# Antibody Fv mutations at the interface with a UPF0102 protein

Target, UPF0102 protein SAMN05421505_105237 from Streptosporangiales: MAAKDVLGRDGEQVAVDYLVSNGMQILDRNWRCRYGEIDVVALDRGSLVVVEVKTRSGRTHGTAFESVTPAKVARLRALAAKWAYARRLKGGVGGRTAFDAIRVDVVALERVANTYSLRHERGVA

Starting Fv: VH: EVQLVQSGAEVKKPGSSVKVSCKASGGSFSFSVFSWVRQAPGQGLEWMGGIMPIVGEENYAQKFQGRVTITADESTSTAYMELSSLRSEDTAVYYCARLNIGDPLSNRYSWGQGTLVTVSS VL: NFMLTQPHSVSESPGKTVTISCTRSSGSIGDFSVYWYQQRPGSAPTTVIYRDSNRPSGVPDRFSGSIDSSSNSASLTISGLKTEDEADYYCQSYADFEPLIVFGGGTKLTVL

In silico complex, binder last:
Amino acid sequence: MAAKDVLGRDGEQVAVDYLVSNGMQILDRNWRCRYGEIDVVALDRGSLVVVEVKTRSGRTHGTAFESVTPAKVARLRALAAKWAYARRLKGGVGGRTAFDAIRVDVVALERVANTYSLRHERGVA
Amino acid sequence: EVQLVQSGAEVKKPGSSVKVSCKASGGSFSFSVFSWVRQAPGQGLEWMGGIMPIVGEENYAQKFQGRVTITADESTSTAYMELSSLRSEDTAVYYCARLNIGDPLSNRYSWGQGTLVTVSS
Amino acid sequence: NFMLTQPHSVSESPGKTVTISCTRSSGSIGDFSVYWYQQRPGSAPTTVIYRDSNRPSGVPDRFSGSIDSSSNSASLTISGLKTEDEADYYCQSYADFEPLIVFGGGTKLTVL
Repeated sequence: MAAKDVLGRDGEQVAVDYLVSNGMQILDRNWRCRYGEIDVVALDRGSLVVVEVKTRSGRTHGTAFESVTPAKVARLRALAAKWAYARRLKGGVGGRTAFDAIRVDVVALERVANTYSLRHERGVA
Repeated sequence: EVQLVQSGAEVKKPGSSVKVSCKASGGSFSFSVFSWVRQAPGQGLEWMGGIMPIVGEENYAQKFQGRVTITADESTSTAYMELSSLRSEDTAVYYCARLNIGDPLSNRYSWGQGTLVTVSS
Repeated sequence: NFMLTQPHSVSESPGKTVTISCTRSSGSIGDFSVYWYQQRPGSAPTTVIYRDSNRPSGVPDRFSGSIDSSSNSASLTISGLKTEDEADYYCQSYADFEPLIVFGGGTKLTVL
């Protein structure tokens, strides 16, 4: 397994733990469909939140993360709608999630030794 | 409460096209999934296709592939269904139906009043 | 693709209970939501059951929906039948993740 792949998996769990500690409910992770993928789907006070998790190695400490492009934001919003519809097609509790907005967040992680520096950009779109 | 108001009845000749509109009021158009369903006289409900406007993705029943076009206009909160190469067996009431993916109580479809399309020479 | 099979007609007396079945030909009935619609003559359909067993507001609690995985079917049960319940009833479900919709053939309910 590539070092980036291992780092990304560790970083995603750090992001999830952070989001939960900030009162967000995790609804799904690593969701895929034929149009793309979502790292984390969460609920935050009536907003359905798609969270893009970005991870970099510690060798780039202090380097600014690139912003998520407008095109990527649009795709993530569309994927959120597809996720929500798929959950309503299936039985069970997932189809009962209420929201009145879709939001895209970014959680940026920089690994330094055995820890992470974390930044949460809320509502990039 | 969401209301769906469809365009009026139409009489068409074989070989022509018809475009039925469905205007949504109340609720969010962005989080809608629209379906078009027709019912020939004395027959059951038949799904023709649908659209999720926020994605811009259409899906069609195989029977109608190539003859039906479904579109949506967010600026007017209106969905459209156009059926081409009309035949007498296309005489039916055409319904739009809507599901709002963001409303927990909207797992039910809301239905328009229906549009009668009569195809005769 | 799959089919949803309903009885063509059912009848029962006022005050009694009727059950309308909806059997899925392939795939699991429990994997996708089932909707039930009532259509009175000359009217648009209205939803009486959504996501297997839920009633919209305004639908009497004598309407109930259920799923039976062993027979791969859904059921609409109407207790305390009233003459205004006389209508056509359709079940509806989905093929998969995409918005492919299938209706049952419909059941004419007569209340005698």

Numbering runs sequentially along each chain. Binder residues are marked heavy or light, and unmarked residues belong to the target. All structures and effects described here are computed predictions, unverified by experiment.

The site centres on a helix bearing Ala78, Ala81, Lys82, Tyr85, Arg88 and Leu89. It also takes in Tyr35, a glycine-rich stretch after the helix, and the segment from Ala98 to Ile102. Initially the heavy chain covers most of the helix and that segment, while the light chain meets Tyr85, Leu89 and Gly95. Each round mutates the parent sequence, meaning the best design so far.

## The helix face from Ala78 to Leu89

In round 1, mutating heavy Leu99 to His and heavy Ile101 to Asp is predicted to render the binder less sticky toward the target. Both original side chains rest against Tyr85, and heavy Ile101 also meets Ala81. The variant cannot be placed reliably, but polar groups probably suit this hydrophobic patch poorly.

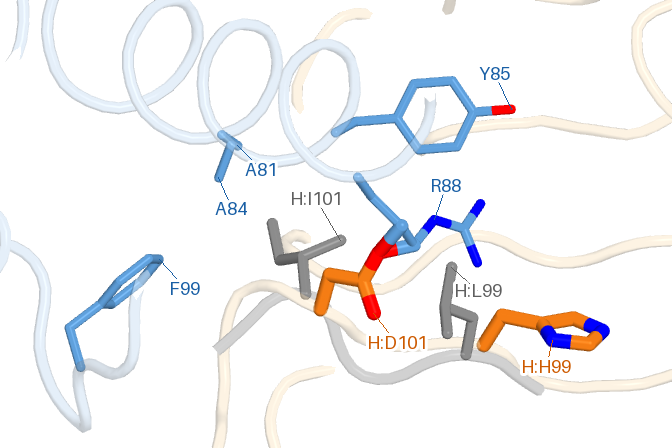
Heavy Ile101 to Asp and heavy Leu99 to His near Ala81 and Tyr85, with old side chains gray, new ones orange and target residues blue. Each close-up shows one of several predicted models, with close polar atoms joined by dashes; some don't hold up in repeat predictions, and the text doesn't count them.

Round 2 combines heavy Val55 to Trp, light Arg51 to Thr, light Glu98 to Gln and light Pro99 to Met, and we'd expect weaker binding than the parent sequence's. In the parent, heavy Val55 touches Ala78, light Arg51 hydrogen-bonds to the Gly95 backbone, and light Pro99 lies against Tyr85. The variant's position is uncertain, and no single mutation can be blamed.

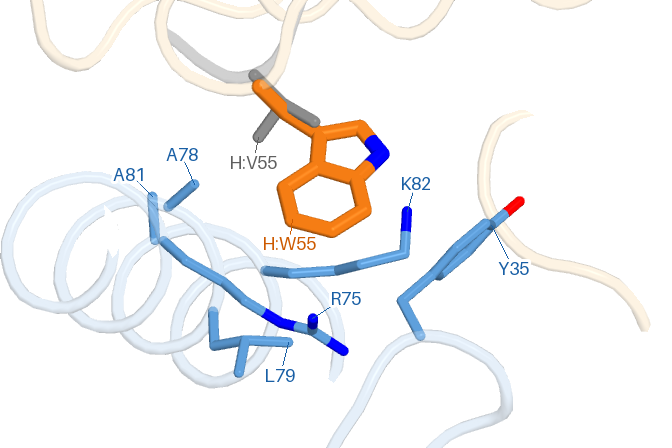
Heavy Val55 to Trp near Tyr35, Ala78 and Lys82.

If the binder receives heavy Ile54 to Gln and heavy Asn107 to Pro, as in round 3, it is predicted to bind less strongly. Heavy Ile54 only grazes Ala81 and Ile102, whereas heavy Asn107 hydrogen-bonds to Arg88. No dependable complex emerges, though proline lacks the side-chain amide and may distort the loop.

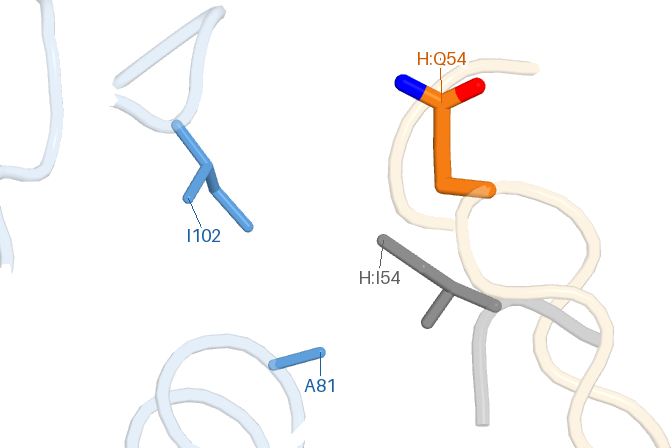
Heavy Ile54 to Gln near Ala81 and Ile102.

In round 4, heavy Val33 to Arg with heavy Asn107 to Tyr renders the modelled binder far less sticky. The original residues contact Tyr85 and Arg88, respectively. The new contacts are unresolved, but both replacements are bulkier, and arginine may be repelled by an already positive helix.

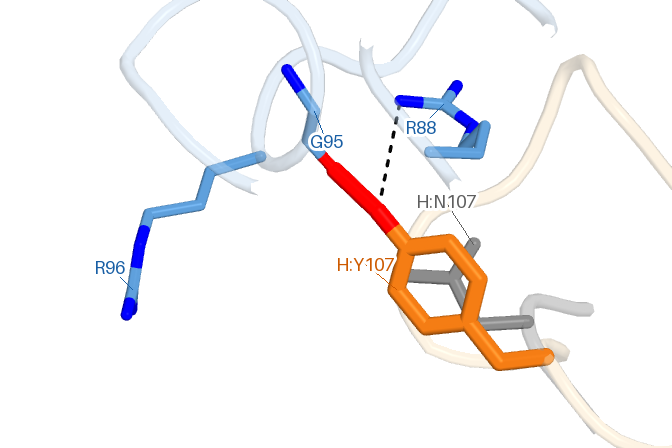
Heavy Asn107 to Tyr near Arg88, Gly95 and Arg96.

For the round 5 variant, heavy Met52 to Gly with light Ser33 to Asn, we'd expect weaker binding than the parent's. Heavy Met52 covers Ala81 and Tyr85, and light Ser33 hydrogen-bonds to the backbone of Arg88 and Leu89. Glycine may leave a cavity and asparagine may crowd the helix end, although the variant has no reliable placement. The starting design remains the parent sequence.

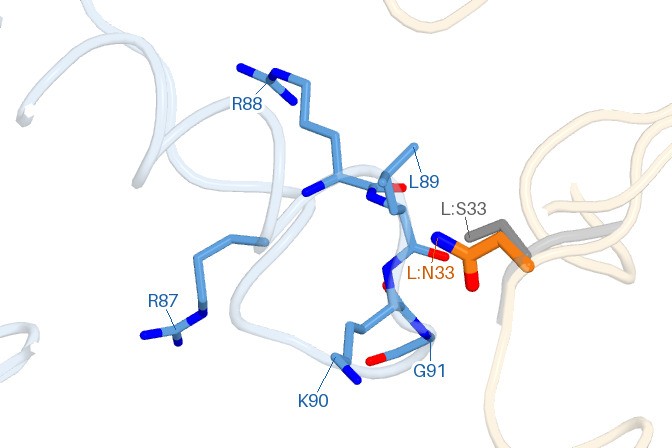
Light Ser33 to Asn, overlaid on the parent's pose, near Arg88, Leu89 and Lys90.

## The helix and the segment around Phe99

If heavy Ile101 is mutated to Val and heavy Gly102 to Leu, as in round 6, the binder is predicted to bind more strongly. Valine preserves the contacts with Ala81, Tyr85 and Arg88. Leucine keeps the backbone hydrogen bond with Phe99 and reaches Ile102, plausibly burying more hydrophobic surface. Heavy Phe31 meanwhile trades Phe99, Asp100 and Ala101 for Ala81. Both mutations are carried forward.

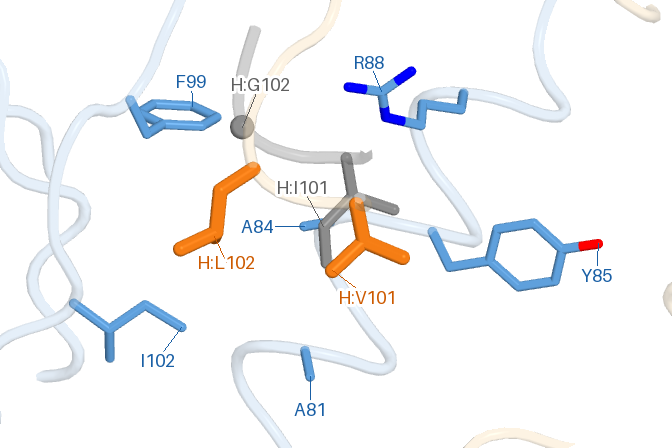
Heavy Ile101 to Val and heavy Gly102 to Leu near Ala81, Tyr85, Phe99 and Ile102.

In round 7, heavy Val55 to Leu with heavy Asp103 to Phe is predicted to make the binder stickier. Leucine meets Tyr35, Ala78 and Lys82, as valine does. Heavy position 103 gives up a backbone hydrogen bond to Arg88 and settles against Phe99 and Asp100. Aromatic packing may explain the gain, but the mutations are not tested separately. Both join the parent sequence.

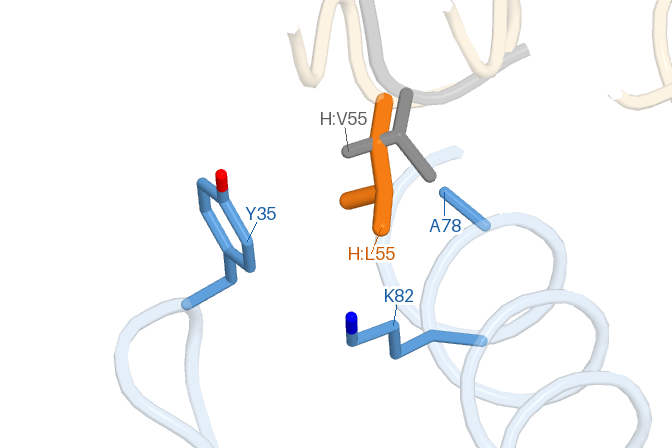
Heavy Val55 to Leu near Tyr35, Ala78 and Lys82.

For round 8, with heavy Met52 to Leu, heavy Val101 to Leu, light Ser33 to Ala and light Pro99 to Glu, we'd expect stronger binding than the parent's. Heavy Leu101 adds contact with Ala84, and light Glu99 forms a salt bridge with Lys82 while still touching Tyr85 and Leu89. Heavy Leu52 loses Tyr85, and light Ala33 retains only the backbone hydrogen bond with Leu89. Fuller packing and charge pairing may outweigh those losses. All four mutations are kept.

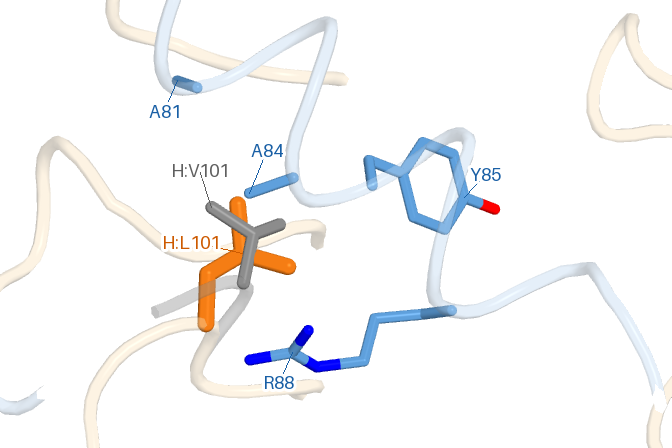
Heavy Val101 to Leu near Ala81, Ala84, Tyr85 and Arg88.

If round 9's heavy Phe103 to Leu and light Phe97 to Asn are introduced, the binder is expected to bind less strongly. In the parent, heavy Phe103 contacts Ala98 and Asp100 and pairs backbones with Phe99, whereas leucine merely brushes Arg88. Light position 97 has no stable target contact either way, so the lost heavy-chain ring is the likelier cause. The parent stands.

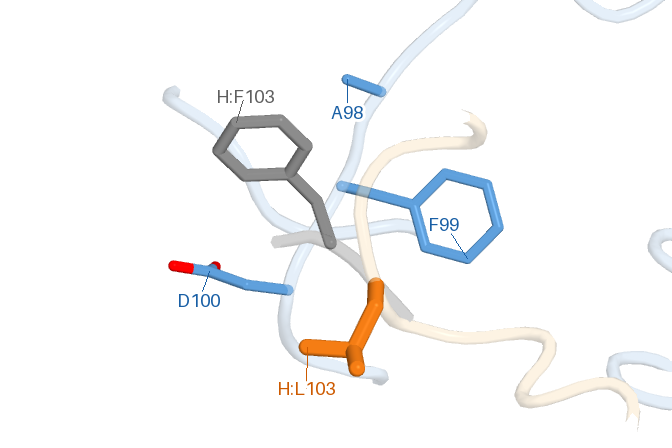
Heavy Phe103 to Leu near Ala98, Phe99 and Asp100.

## Leu89 and the glycine-rich stretch

In round 10, light Arg51 to His with light Tyr94 to Trp renders the modelled binder stickier. Light Arg51 hydrogen-bonds to the Gly92 and Gly95 backbones but puts positive charge beside Arg96. Histidine instead bonds to the Lys90 backbone and rests on Gly95 and Arg96, probably easing repulsion. Tryptophan keeps the Leu89 contact and adds packing and a hydrogen bond with Tyr85. Both mutations enter the parent sequence.

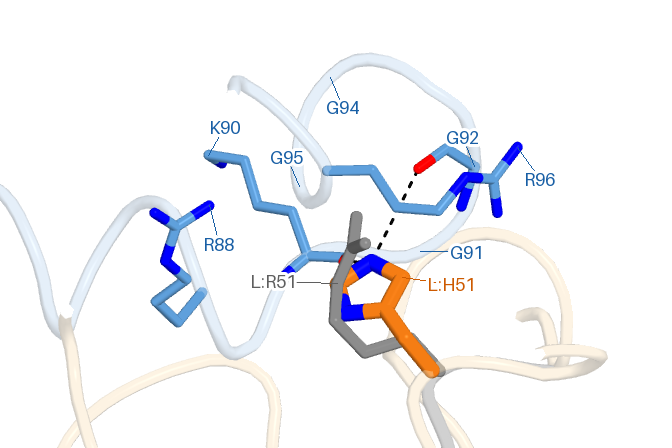
Light Arg51 to His near Lys90, Gly95 and Arg96.

For round 11, with heavy Leu52 to Met, heavy Leu101 to Val, heavy Arg108 to Tyr and light His51 to Arg, we'd expect weaker binding than the parent's. The heavy-chain reversions maintain their helix contacts, and tyrosine removes a like charge near Arg88 without engaging the target. Light Arg51 loses histidine's hydrogen bond and packing, which may contribute to the decline. None is retained.

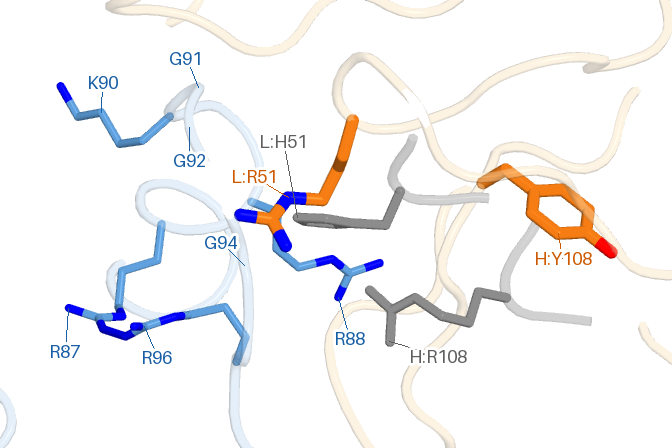
Light His51 to Arg and heavy Arg108 to Tyr near Arg88, Lys90 and Arg96.

If light Phe32 is mutated to Asn and light Ile101 to Phe, as in round 12, the binder is predicted to bind about as strongly. Asparagine replaces packing against Leu89 with a hydrogen bond to its backbone, perhaps an even trade. Light position 101 only skims Tyr85 in either form, and light Trp94 loses its packing there. The parent is unchanged.

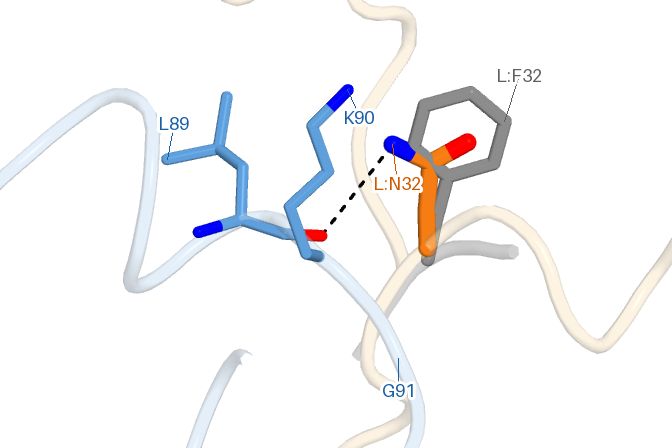
Light Phe32 to Asn near Leu89, Lys90 and Gly91.

## The edges of the site

In round 13, heavy Glu57 to His with heavy Leu102 to Gly is predicted to leave the binder less sticky. Glutamate forms salt bridges with Arg34 and Lys82 and a hydrogen bond with Tyr35. Histidine loses these, though it keeps the packing and hydrogen-bonds to Lys82. Glycine forfeits leucine's packing against Phe99, Asp100 and Ile102. Either loss could be responsible, and neither mutation is kept.

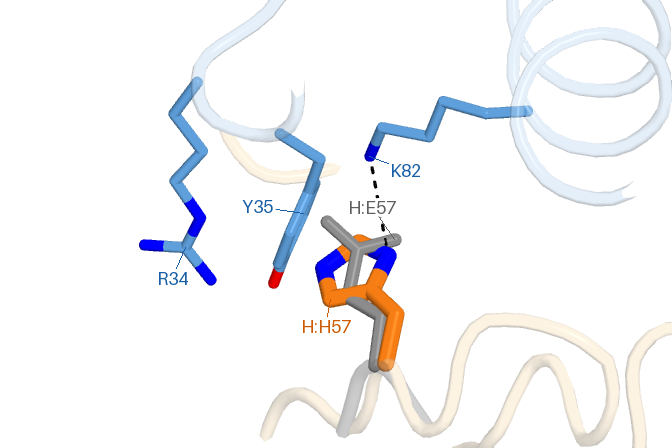
Heavy Glu57 to His near Arg34, Tyr35 and Lys82.

For the round 14 variant, heavy Phe31 to Leu with heavy Ile54 to Pro, we'd expect binding on par with the parent's. Leucine retains only Ile102 and proline only Ala78, suggesting that these positions' contacts with Arg77, Ala80 and Ala81 add little. The parent sequence stays.

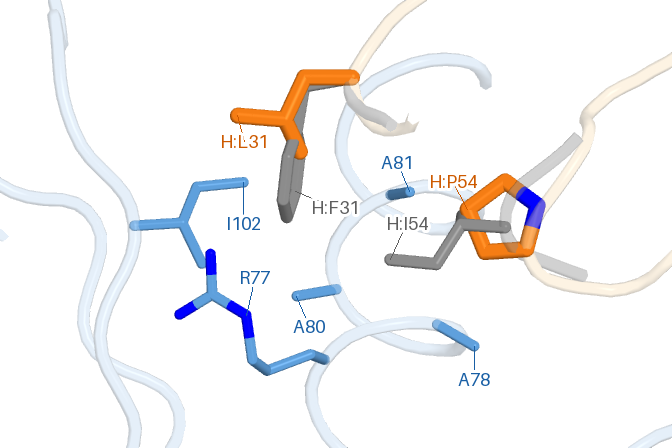
Heavy Phe31 to Leu and heavy Ile54 to Pro near Arg77, Ala78, Ala81 and Ile102.

If the binder takes light His51 to Ala and light Asp52 to Ser, as in round 15, it is expected to bind roughly as strongly. Alanine still touches Arg96, but the hydrogen bonds to the Lys90 and Gly92 backbones disappear. Those bonds appear dispensable, and avoiding positive charge here may matter more. The mutations are not adopted.

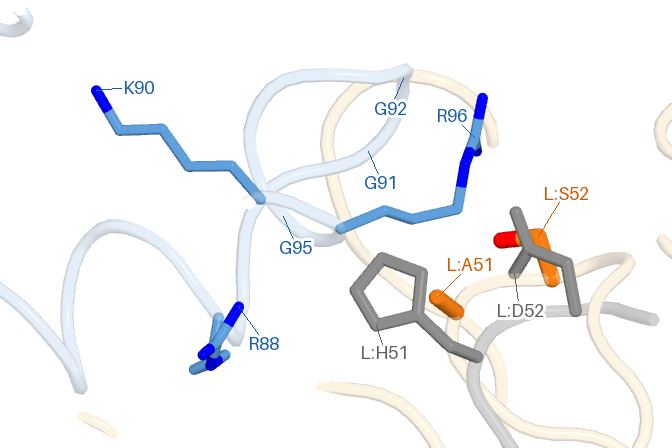
Light His51 to Ala and light Asp52 to Ser near Lys90, Gly92 and Arg96.

## The whole interface

The best design arises in round 10 and also carries the mutations of rounds 6, 7 and 8. Its interface is modelled with confidence, and its predicted binding is far stronger than the starting design's.

Final Fv: VH: EVQLVQSGAEVKKPGSSVKVSCKASGGSFSFSVFSWVRQAPGQGLEWMGGILPILGEENYAQKFQGRVTITADESTSTAYMELSSLRSEDTAVYYCARLNLLFPLSNRYSWGQGTLVTVSS VL: NFMLTQPHSVSESPGKTVTISCTRSSGSIGDFAVYWYQQRPGSAPTTVIYHDSNRPSGVPDRFSGSIDSSSNSASLTISGLKTEDEADYYCQSWADFEELIVFGGGTKLTVL

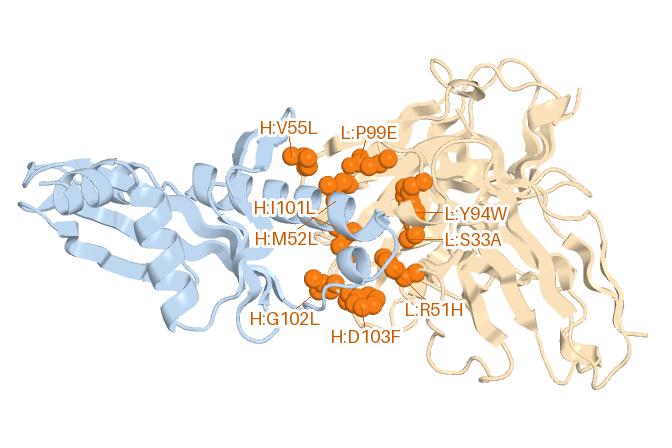
The final complex, with the target pale blue, the binder pale orange and side chains that differ from the start as orange spheres.

The predictions favor hydrophobic cover along the target helix, supplied by heavy Val33, leucines at heavy positions 52, 55, 99 and 101, and light Trp94. They also favor heavy Leu102 and an aromatic heavy Phe103 against the segment around Phe99. Acidic side chains suit the basic edge, with heavy Glu57 facing Arg34 and Lys82, and light Glu99 facing Lys82. A small residue fits light position 33, and histidine or alanine fits light position 51. Because every round combines mutations, these individual preferences remain inferences.

Heavy positions 31 and 54 and light positions 32, 52 and 101 appear to tolerate some change. The predictions argue against polar or charged replacements at heavy positions 33, 99 and 101, glycine at heavy positions 52 and 102, losing the ring at heavy position 103, and positive charge beside Arg96.